The surface we are looking at is mostly helical, with methionine, leucine and isoleucine side chains lying among polar and charged ones. It belongs to a Roadblock/LAMTOR2 domain-containing protein from the Microgenomates group, and the binder covering it is an antibody Fv.

Here is the target: MDNQPQPNQYQQVLTDLIKKQMVMLGPNVALGQARKVAGLTVSDDGTVSSISGDPQAVLSAVAKQYMALSGAIAQMTLESIIAKYPGIKI

And here is our starting design: VH: EVQLVQSGAEVKKPGSSVKVSCKASGGSFSTDSNSWVRQAPGQGLEWMGGIILFFDTINYAQKFQGRVTITADESTSTAYMELSSLRSEDTAVYYCARFPFFVRNNGDNVNSWGQGTLVTVSS VL: NFMLTQPHSVSESPGKTVTISCTRSSGSFDKLSVYWYQQRPGSAPTTVIYRNNKRPSGVPDRFSGSIDSSSNSASLTISGLKTEDEADYYCQSYDLSSMYVVFGGGTKLTVL

Predicted complex (target, then binder):
Amino acid sequence: MDNQPQPNQYQQVLTDLIKKQMVMLGPNVALGQARKVAGLTVSDDGTVSSISGDPQAVLSAVAKQYMALSGAIAQMTLESIIAKYPGIKI
Amino acid sequence: EVQLVQSGAEVKKPGSSVKVSCKASGGSFSTDSNSWVRQAPGQGLEWMGGIILFFDTINYAQKFQGRVTITADESTSTAYMELSSLRSEDTAVYYCARFPFFVRNNGDNVNSWGQGTLVTVSS
Amino acid sequence: NFMLTQPHSVSESPGKTVTISCTRSSGSFDKLSVYWYQQRPGSAPTTVIYRNNKRPSGVPDRFSGSIDSSSNSASLTISGLKTEDEADYYCQSYDLSSMYVVFGGGTKLTVL
């Protein structure tokens, strides 16, 4: 079936991930971590407007930033992302 | 259930290297920890290290830092552990194991173990 | 990093209940981070408990796992002991942020 995510699906996934982290960690911390990742443009409300380069690599890098900061919070959020976006290979 | 099949037993001389393979069938290869655990005769389980491809993360236990290299090939679902500068105390059974970090709808949430690979280091 | 401490050995009679402890030396267990393995002589370990208290398919319901945060310990409980339960048992946990894995030293269970 459709097991390969489209580029805008990665924008939706990353937006969802970042906004969930903003709720759990607060906007400043969550956006600060996301903005360390190259190839990602994220607005102050957590919306991802562009991804440059390999979007899977960008997702992995953002996930890694949140895991390093708070593993349990990142784990819960990524589990919800896995369930919501079955086309994402995680 | 994830099935893990390891390469066969090896007899090695001191100072050489060994590379053990672990082929997985099923599971989420990229997000699970592909870990290596060894057991010397009469001893307990000793974690050597692991790789998680999704996070581009490789961790080695301090004892093995500098001698162990863990790699994985997602296209073949195969993980590898290479141990260099072998000594007689490296004689052990080497296990691969998969440790899922994420709950999944498909029910693939259980740690799995390979059958073990005996590596004997002798002159 | 932390250590996991298990008793070296435990023994109990068939039909009885045994509890094997696994105490974490520092910090709290991460959520759903405790695993238990059974290993019979000459065999690979097999998972009997995952994510604190869940049983894989095929593991009898007389195996159970629990966490006691007040003592910072995990427990494997085996009720209705059978001679086939005689094995070594290992607890294992991890630190989610570093993805580091820690094993307990193992417990030899003797069923007399």
């Amino acid at each position: 079936m459709d097991n390969q995510p489209q580029p805008n699906q990665y924008q939706q996934v990353l937006t969802d991930l970042i906004k969930k982290q903003m709720v759990m960690l607060g906007p400043n911390v969550a956006l600060g971590q996301a903005r360390k990742v190259a190839g990602l443009t994220v607005s102050d409300d957590g919306t991802v407007s562009s991804i440059s380069g390999d979007p899977q690599a960008v997702l992995s890098a953002v996930a890694k930033q949140y895991m390093a900061l708070s593993g349990a919070i990142a784990q819960m959020t990524l589990e919800s992302i896995i369930a919501k976006y079955p086309g994402i290979k995680i | 259930e994830v099935q893990l099949v390891q390469s066969g037993a090896e007899v090695k001389k001191p100072g050489s290297s060994v590379k053990v393979s672990c082929k997985a069938s099923g599971g989420s290869f990229s997000t699970d920890s592909n870990s290596w655990v060894r057991q010397a005769p009469g001893q307990g389980l000793e974690w050597m290290g692991g790789i998680i491809l999704f996070f581009d993360t490789i961790n080695y236990a301090q004892k093995f830092q500098g001698r162990v290299t863990i790699t994985a090939d997602e296209s073949t679902s195969t993980a590898y552990m290479e141990l260099s500068s072998l000594r007689s105390e490296d004689t052990a059974v080497y296990y691969c194991a998969r440790f899922p970090f994420f709950v999944r709808n498909n029910g693939d949430n259980v740690n799995s173990w390979g059958q073990g690979t005996l590596v004997t280091v002798s002159s | 990093n932390f250590m996991l401490t298990q008793p070296h050995s435990v023994s109990e009679s068939p039909g009885k209940t045994v509890t094997i402890s696994c105490t974490r030396s520092s910090g709290s267990f991460d959520k759903l981070s405790v695993y238990w393995y059974q290993q019979r002589p000459g065999s690979a370990p097999t998972t009997v408990i995952y994510r604190n208290n869940k049983r894989p398919s095929g593991v009898p319901d007389r195996f159970s796992g629990s966490i006691d945060s007040s003592s910072n310990s995990a427990s494997l409980t085996i009720s209705g002991l059978k001679t086939e339960d005689e094995a070594d048992y290992y607890c294992q946990s991890y630190d989610l942020s570093s993805m580091y894995v820690v094993f307990g030293g193992g417990t030899k269970l003797t069923v007399l």

H: and L: mark the antibody's heavy and light chains, and target residues have no prefix. Numbering runs sequentially along each chain. All structures and effects of substitutions are inferred from computation, not measured. We compare each mutant with the incumbent, the best design so far, on which it is built.

## Mutant 1

We begin with H:Phe55→Leu in CDR-H2. The ring rests against Ala63, Lys64, Met67 and Leu78, and the backbone hydrogen-bonds to Lys64. The predicted call: far worse. No reliable pose emerges, but leucine may be too small to span this patch.

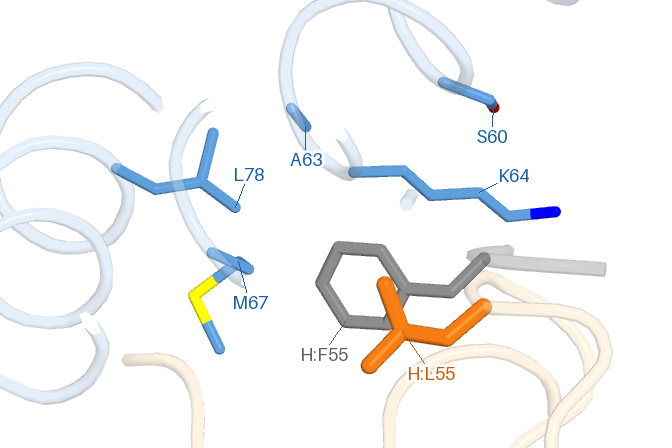
H:Phe55→Leu near Ala63, Lys64, Met67 and Leu78, with the old side chain gray, the new one orange and target residues blue. These views use one predicted model apiece and draw its polar contacts as dashes; the description keeps to bonds found in a majority of the models.

## Mutant 2

Next comes H:Phe54→Asp/L:Arg51→Asn. The phenylalanine touches Ser60, Ala63 and Ile90, while the arginine forms a salt bridge with Glu79. The modelled interaction loses much of its strength against the incumbent, and the pose is uncertain. Losing either the nonpolar contact or the charge pair could be responsible.

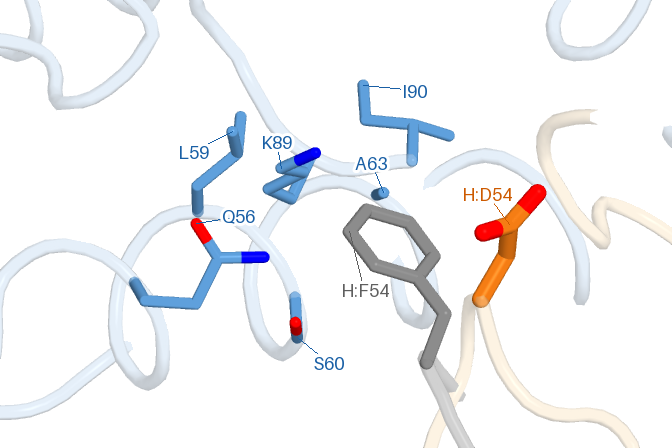
H:Phe54→Asp, overlaid on the incumbent's pose, near Ser60, Ala63 and Ile90.

## Mutant 3

In CDR-H3 we have H:Val103→Asn/H:Arg104→Trp. The valine touches Glu79 and hydrogen-bonds to it through the backbone; the arginine lies against Ile82 and bonds to the Ile90 backbone. This mutant is predicted to associate far less readily. Its placement is unresolved, though tryptophan may be unable to reproduce arginine's flexible, polar reach.

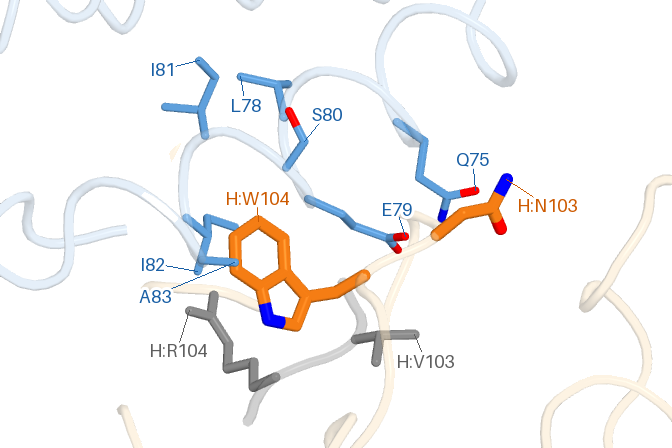
H:Val103→Asn/H:Arg104→Trp, overlaid on the incumbent's pose, near Glu79 and Ile82.

## Mutant 4

Now consider H:Phe102→Leu/L:Met99→Trp. The phenylalanine covers Gln75, Leu78, Glu79 and Ile82, and the methionine meets Met67. Relative to the incumbent, the pair makes the computed interaction weaker. Without a dependable pose, we cannot tell whether leucine leaves a gap or tryptophan crowds its neighbours.

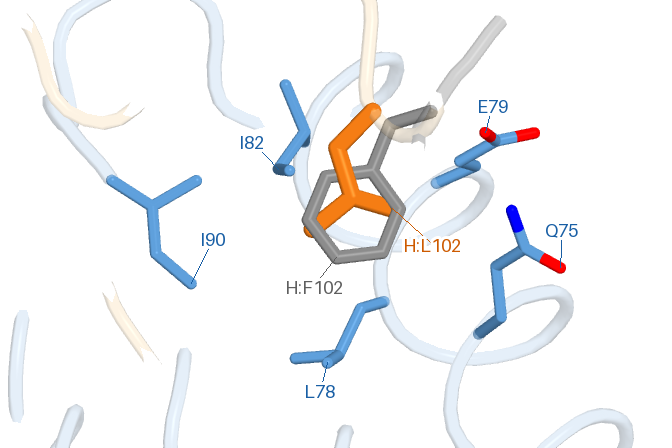
H:Phe102→Leu beside Gln75, Leu78, Glu79 and Ile82.

## Mutant 5

H:Val103→Tyr/L:Leu96→Ser replaces the valine at Glu79 and a CDR-L3 leucine touching Gly71, Ala72 and Gln75. Our calculations indicate that the pair favors complex formation, so it becomes the incumbent.

H:Tyr103 keeps the backbone bond to Glu79. L:Ser96 still touches Gly71 and now hydrogen-bonds to Gln75, which also gains a bond from L:Tyr94 and packing from H:Phe101. Polar partners plausibly suit that glutamine's amide, although neither substitution can take sole credit.

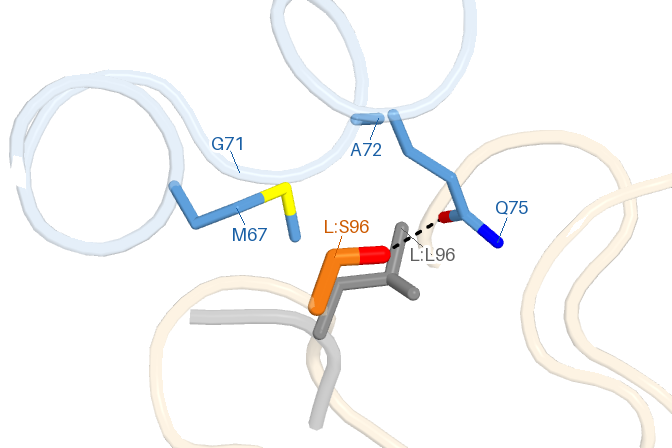
L:Leu96→Ser beside Gly71, Ala72 and Gln75.

## Mutant 6

H:Phe54→Leu exchanges the ring against Ser60, Ala63 and Ile90 for a branched hydrocarbon. The computed call: far worse. There is no trustworthy pose, but the result suggests that this position needs the ring's size or flatness as well as its hydrophobicity.

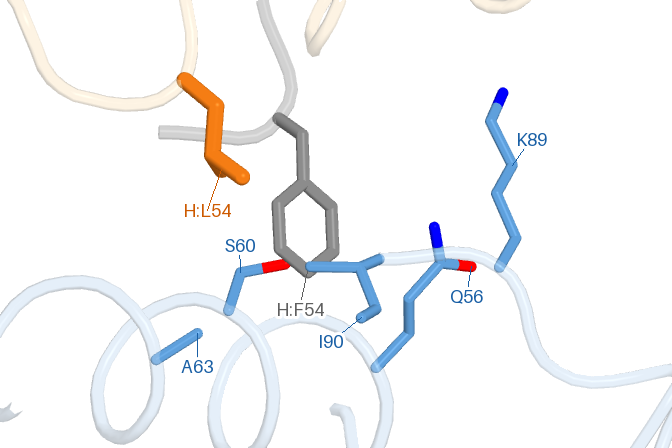
H:Phe54→Leu beside Ser60, Ala63 and Ile90.

## Mutant 7

L:Asp30→Tyr changes a CDR-L1 residue with no consistent target contact. The predicted interaction loses considerable strength against the incumbent. The mutant has no settled pose, and the contacts do not explain the loss.

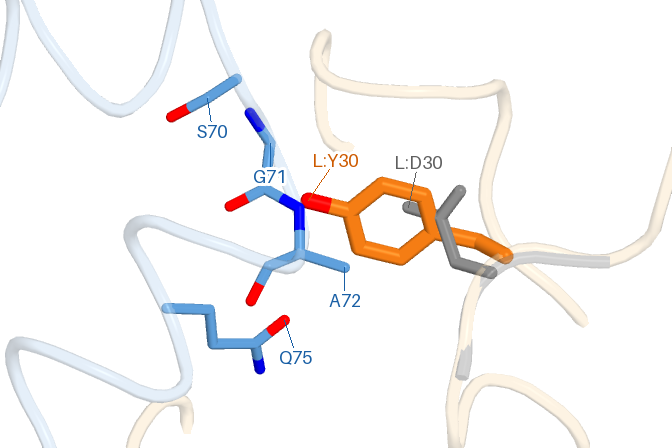
L:Asp30→Tyr, overlaid on the incumbent's pose, near Gly71, Ala72 and Gln75.

## Mutant 8

Take H:Thr31→Tyr/H:Tyr103→Lys. The threonine, in CDR-H1, touches Ile90, and the outgoing tyrosine's backbone bonds to Glu79. This mutant is expected to associate much less readily, and its geometry is unclear. A bulky ring might crowd Ile90; any attraction between lysine and Glu79 seems insufficient to rescue the pair.

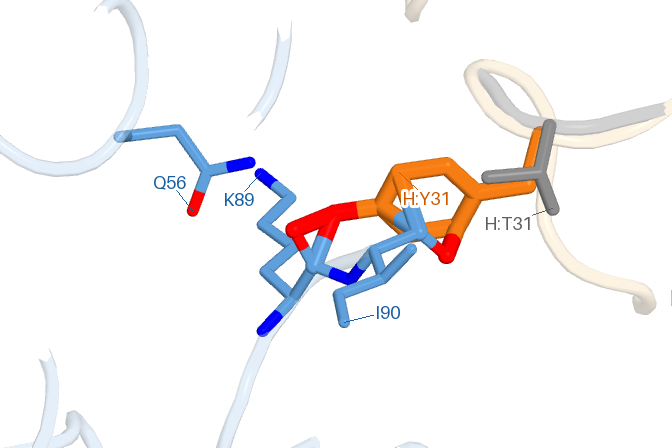
H:Thr31→Tyr near Gln56, Lys89 and Ile90.

## Mutant 9

H:Phe101→Leu alters a CDR-H3 residue that contacts Met67 and Gln75, with a backbone bond to the latter. Relative to the incumbent, it makes the modelled interaction weaker. Leucine keeps Met67 and the backbone bond, but Gln75 loses both the packing and its bond from L:Ser96. The ring probably helps hold that glutamine in position.

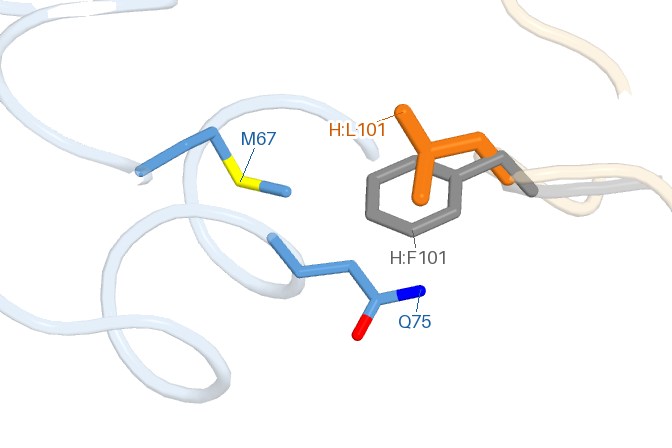
H:Phe101→Leu beside Met67 and Gln75.

## Mutant 10

H:Ile58→Thr/H:Val110→Ser puts polar side chains at CDR-H2 and CDR-H3 positions that make no regular contact with the target. Our calculations indicate that this disfavors complex formation. Neither new residue engages the target, yet H:Arg104 loses Ile82 and Ile90, and L:Tyr94 loses Gln75. Perhaps one or both original residues support the loops' shape.

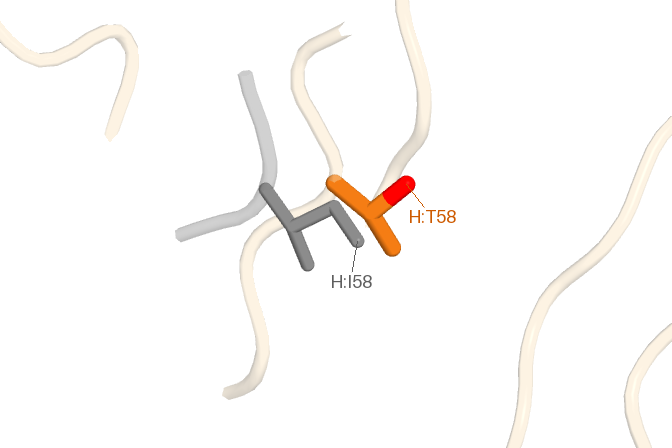
H:Ile58→Thr, with no target residue close enough to draw.

## Mutant 11

H:Phe102→Tyr/H:Tyr103→Met adds a hydroxyl to the ring contacting Gln75, Leu78, Glu79, Ile82 and Ile90, and replaces its neighbour at Glu79. The predicted call: far worse. We get no credible pose. Burying a hydroxyl among nonpolar side chains could be costly, but the methionine may also contribute.

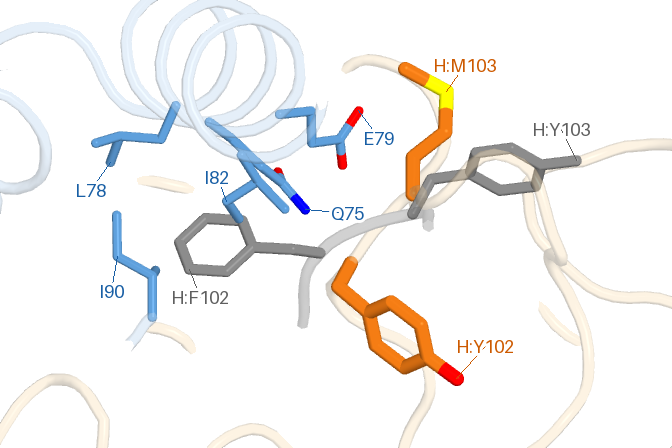
H:Phe102→Tyr/H:Tyr103→Met, overlaid on the incumbent's pose, near Leu78, Glu79 and Ile82.

## Mutant 12

H:Phe54→Glu places a carboxylate where the ring meets Ser60, Ala63 and Ile90. The computed interaction loses a great deal of strength against the incumbent. The pose is doubtful, but a flexible, charged side chain seems a poor substitute for aromatic packing.

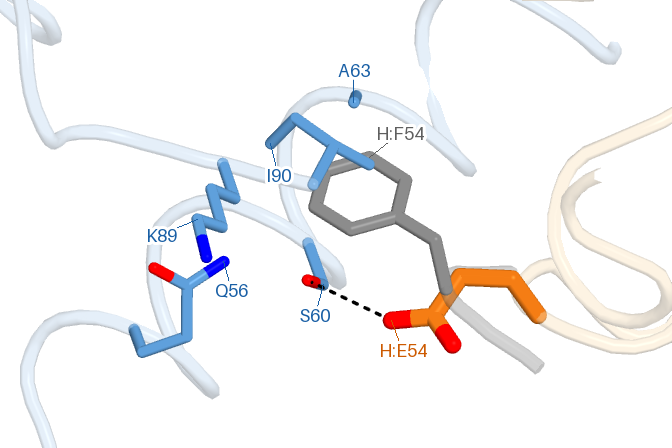
H:Phe54→Glu beside Ser60, Ala63 and Ile90.

## Mutant 13

In H:Arg104→Lys/H:Asn105→Asp, the outgoing arginine holds Ile82 and the Ile90 backbone, while the asparagine only grazes Ala83. This mutant is predicted to associate far less readily. Neither replacement keeps steady contact, and the pose shifts: H:Phe54 and H:Phe101 find new packing, but the CDR-H2 backbone bonds to Ser60 and Lys64 disappear. Lysine may lack the necessary bonding geometry, or the added acid may interfere.

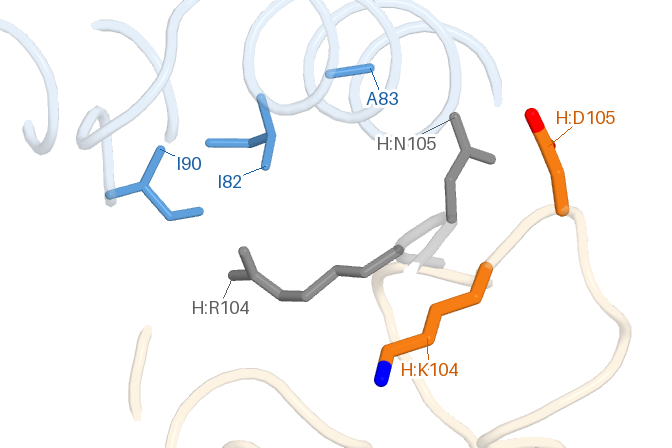
H:Arg104→Lys/H:Asn105→Asp near Ile82, Ala83 and Ile90.

## Mutant 14

H:Arg104→Met changes only that arginine at Ile82 and Ile90. Relative to the incumbent, it makes the predicted interaction much weaker, with no well-defined pose. Methionine is long but cannot donate a side-chain hydrogen bond, which suggests that the guanidinium group matters.

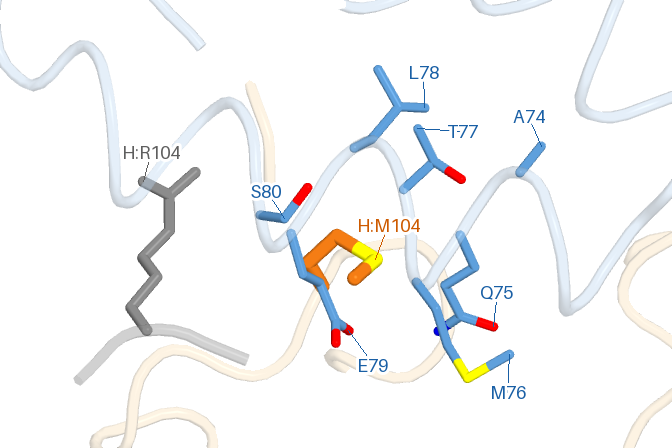
H:Arg104→Met, overlaid on the incumbent's pose, near Gln75, Met76 and Glu79.

## Mutant 15

L:Met99→Phe replaces the CDR-L3 side chain resting on Met67. Our calculations indicate that it favors complex formation, and we carry it forward. The partner is still Met67, so the gain may come from fit: a ring is less flexible and offers methionine's sulfur a broad face.

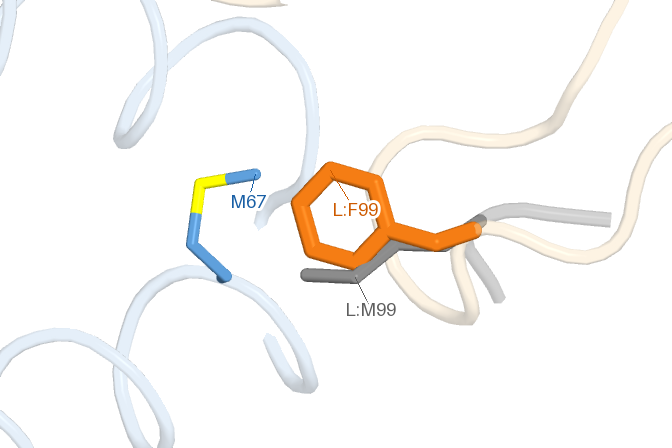
L:Met99→Phe beside Met67.

## Mutant 16

H:Ser33→Ile/L:Ser97→Arg replaces a CDR-H1 serine without a steady target partner and a CDR-L3 serine touching Ala68. The computed call: far better, and both substitutions join the incumbent.

L:Arg97 keeps Ala68 and hydrogen-bonds to the Leu69 backbone, while L:Asp30 now meets Ala72 and L:Leu32 meets Met76. Arginine's reach may help seat the light chain. H:Ile33 gains no regular contact but could help indirectly.

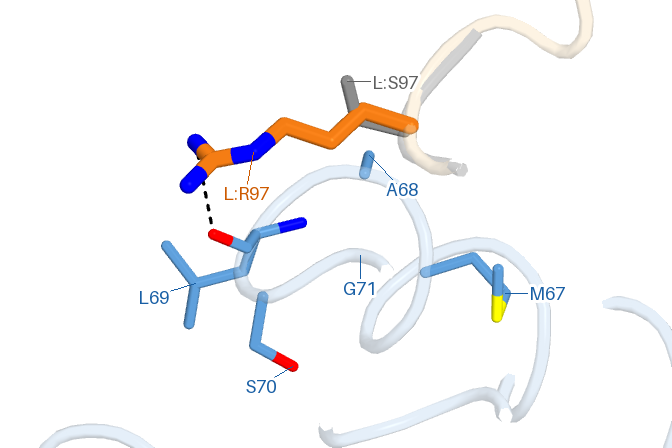
L:Ser97→Arg beside Ala68, Leu69 and Ser70.

## Mutant 17

H:Phe54→Thr shrinks a residue that now touches Ser60 and Ile90, with a backbone bond to Ser60. The modelled interaction loses much of its strength against the incumbent. Threonine touches Ile90 and bonds to its backbone, but the Ser60 contacts vanish. H:Thr31 and H:Phe102 also lose Ile90, and H:Thr57 loses its bond to Lys64. The new hydrogen bond apparently cannot replace the ring's packing.

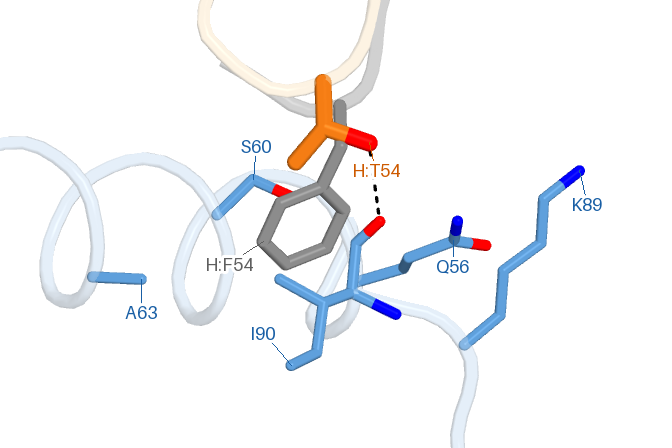
H:Phe54→Thr beside Ser60, Ala63 and Ile90.

## What this target wants

The best design is mutant 16, predicted to bind far better than the start. It carries H:Ser33→Ile/H:Val103→Tyr/L:Leu96→Ser/L:Ser97→Arg/L:Met99→Phe.

Here is its sequence: VH: EVQLVQSGAEVKKPGSSVKVSCKASGGSFSTDINSWVRQAPGQGLEWMGGIILFFDTINYAQKFQGRVTITADESTSTAYMELSSLRSEDTAVYYCARFPFFYRNNGDNVNSWGQGTLVTVSS VL: NFMLTQPHSVSESPGKTVTISCTRSSGSFDKLSVYWYQQRPGSAPTTVIYRNNKRPSGVPDRFSGSIDSSSNSASLTISGLKTEDEADYYCQSYDSRSFYVVFGGGTKLTVL

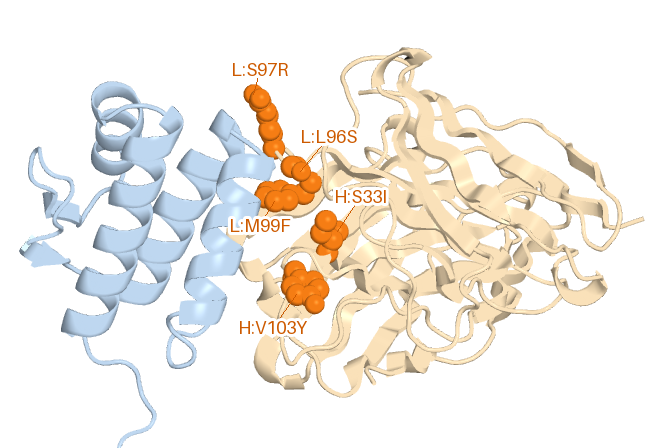
The whole final complex, with the target pale blue, the binder pale orange and side chains that differ from the start as orange spheres.

The predictions favor phenylalanines across the target's nonpolar surface: H:Phe54 at Ser60 and Ile90, H:Phe55 and H:Phe101 around Met67, and L:Phe99 against that same methionine. H:Phe102 at Leu78 and Ile82 probably belongs with them, though it is only changed in pairs.

Around those rings, they favor polar partners. H:Arg104 and L:Arg97 reach the target's backbone, L:Ser96 and L:Tyr94 bond to Gln75, and salt bridges join L:Arg51 to Glu79 and the framework's H:Glu74 to Lys89. Of these, only H:Arg104 is tested alone.

The predictions argue against trading the heavy-chain rings for leucine, putting small polar or acidic residues in place of H:Phe54, or removing the guanidinium of H:Arg104. They also discourage treating a loop residue as free to change simply because it does not touch the target.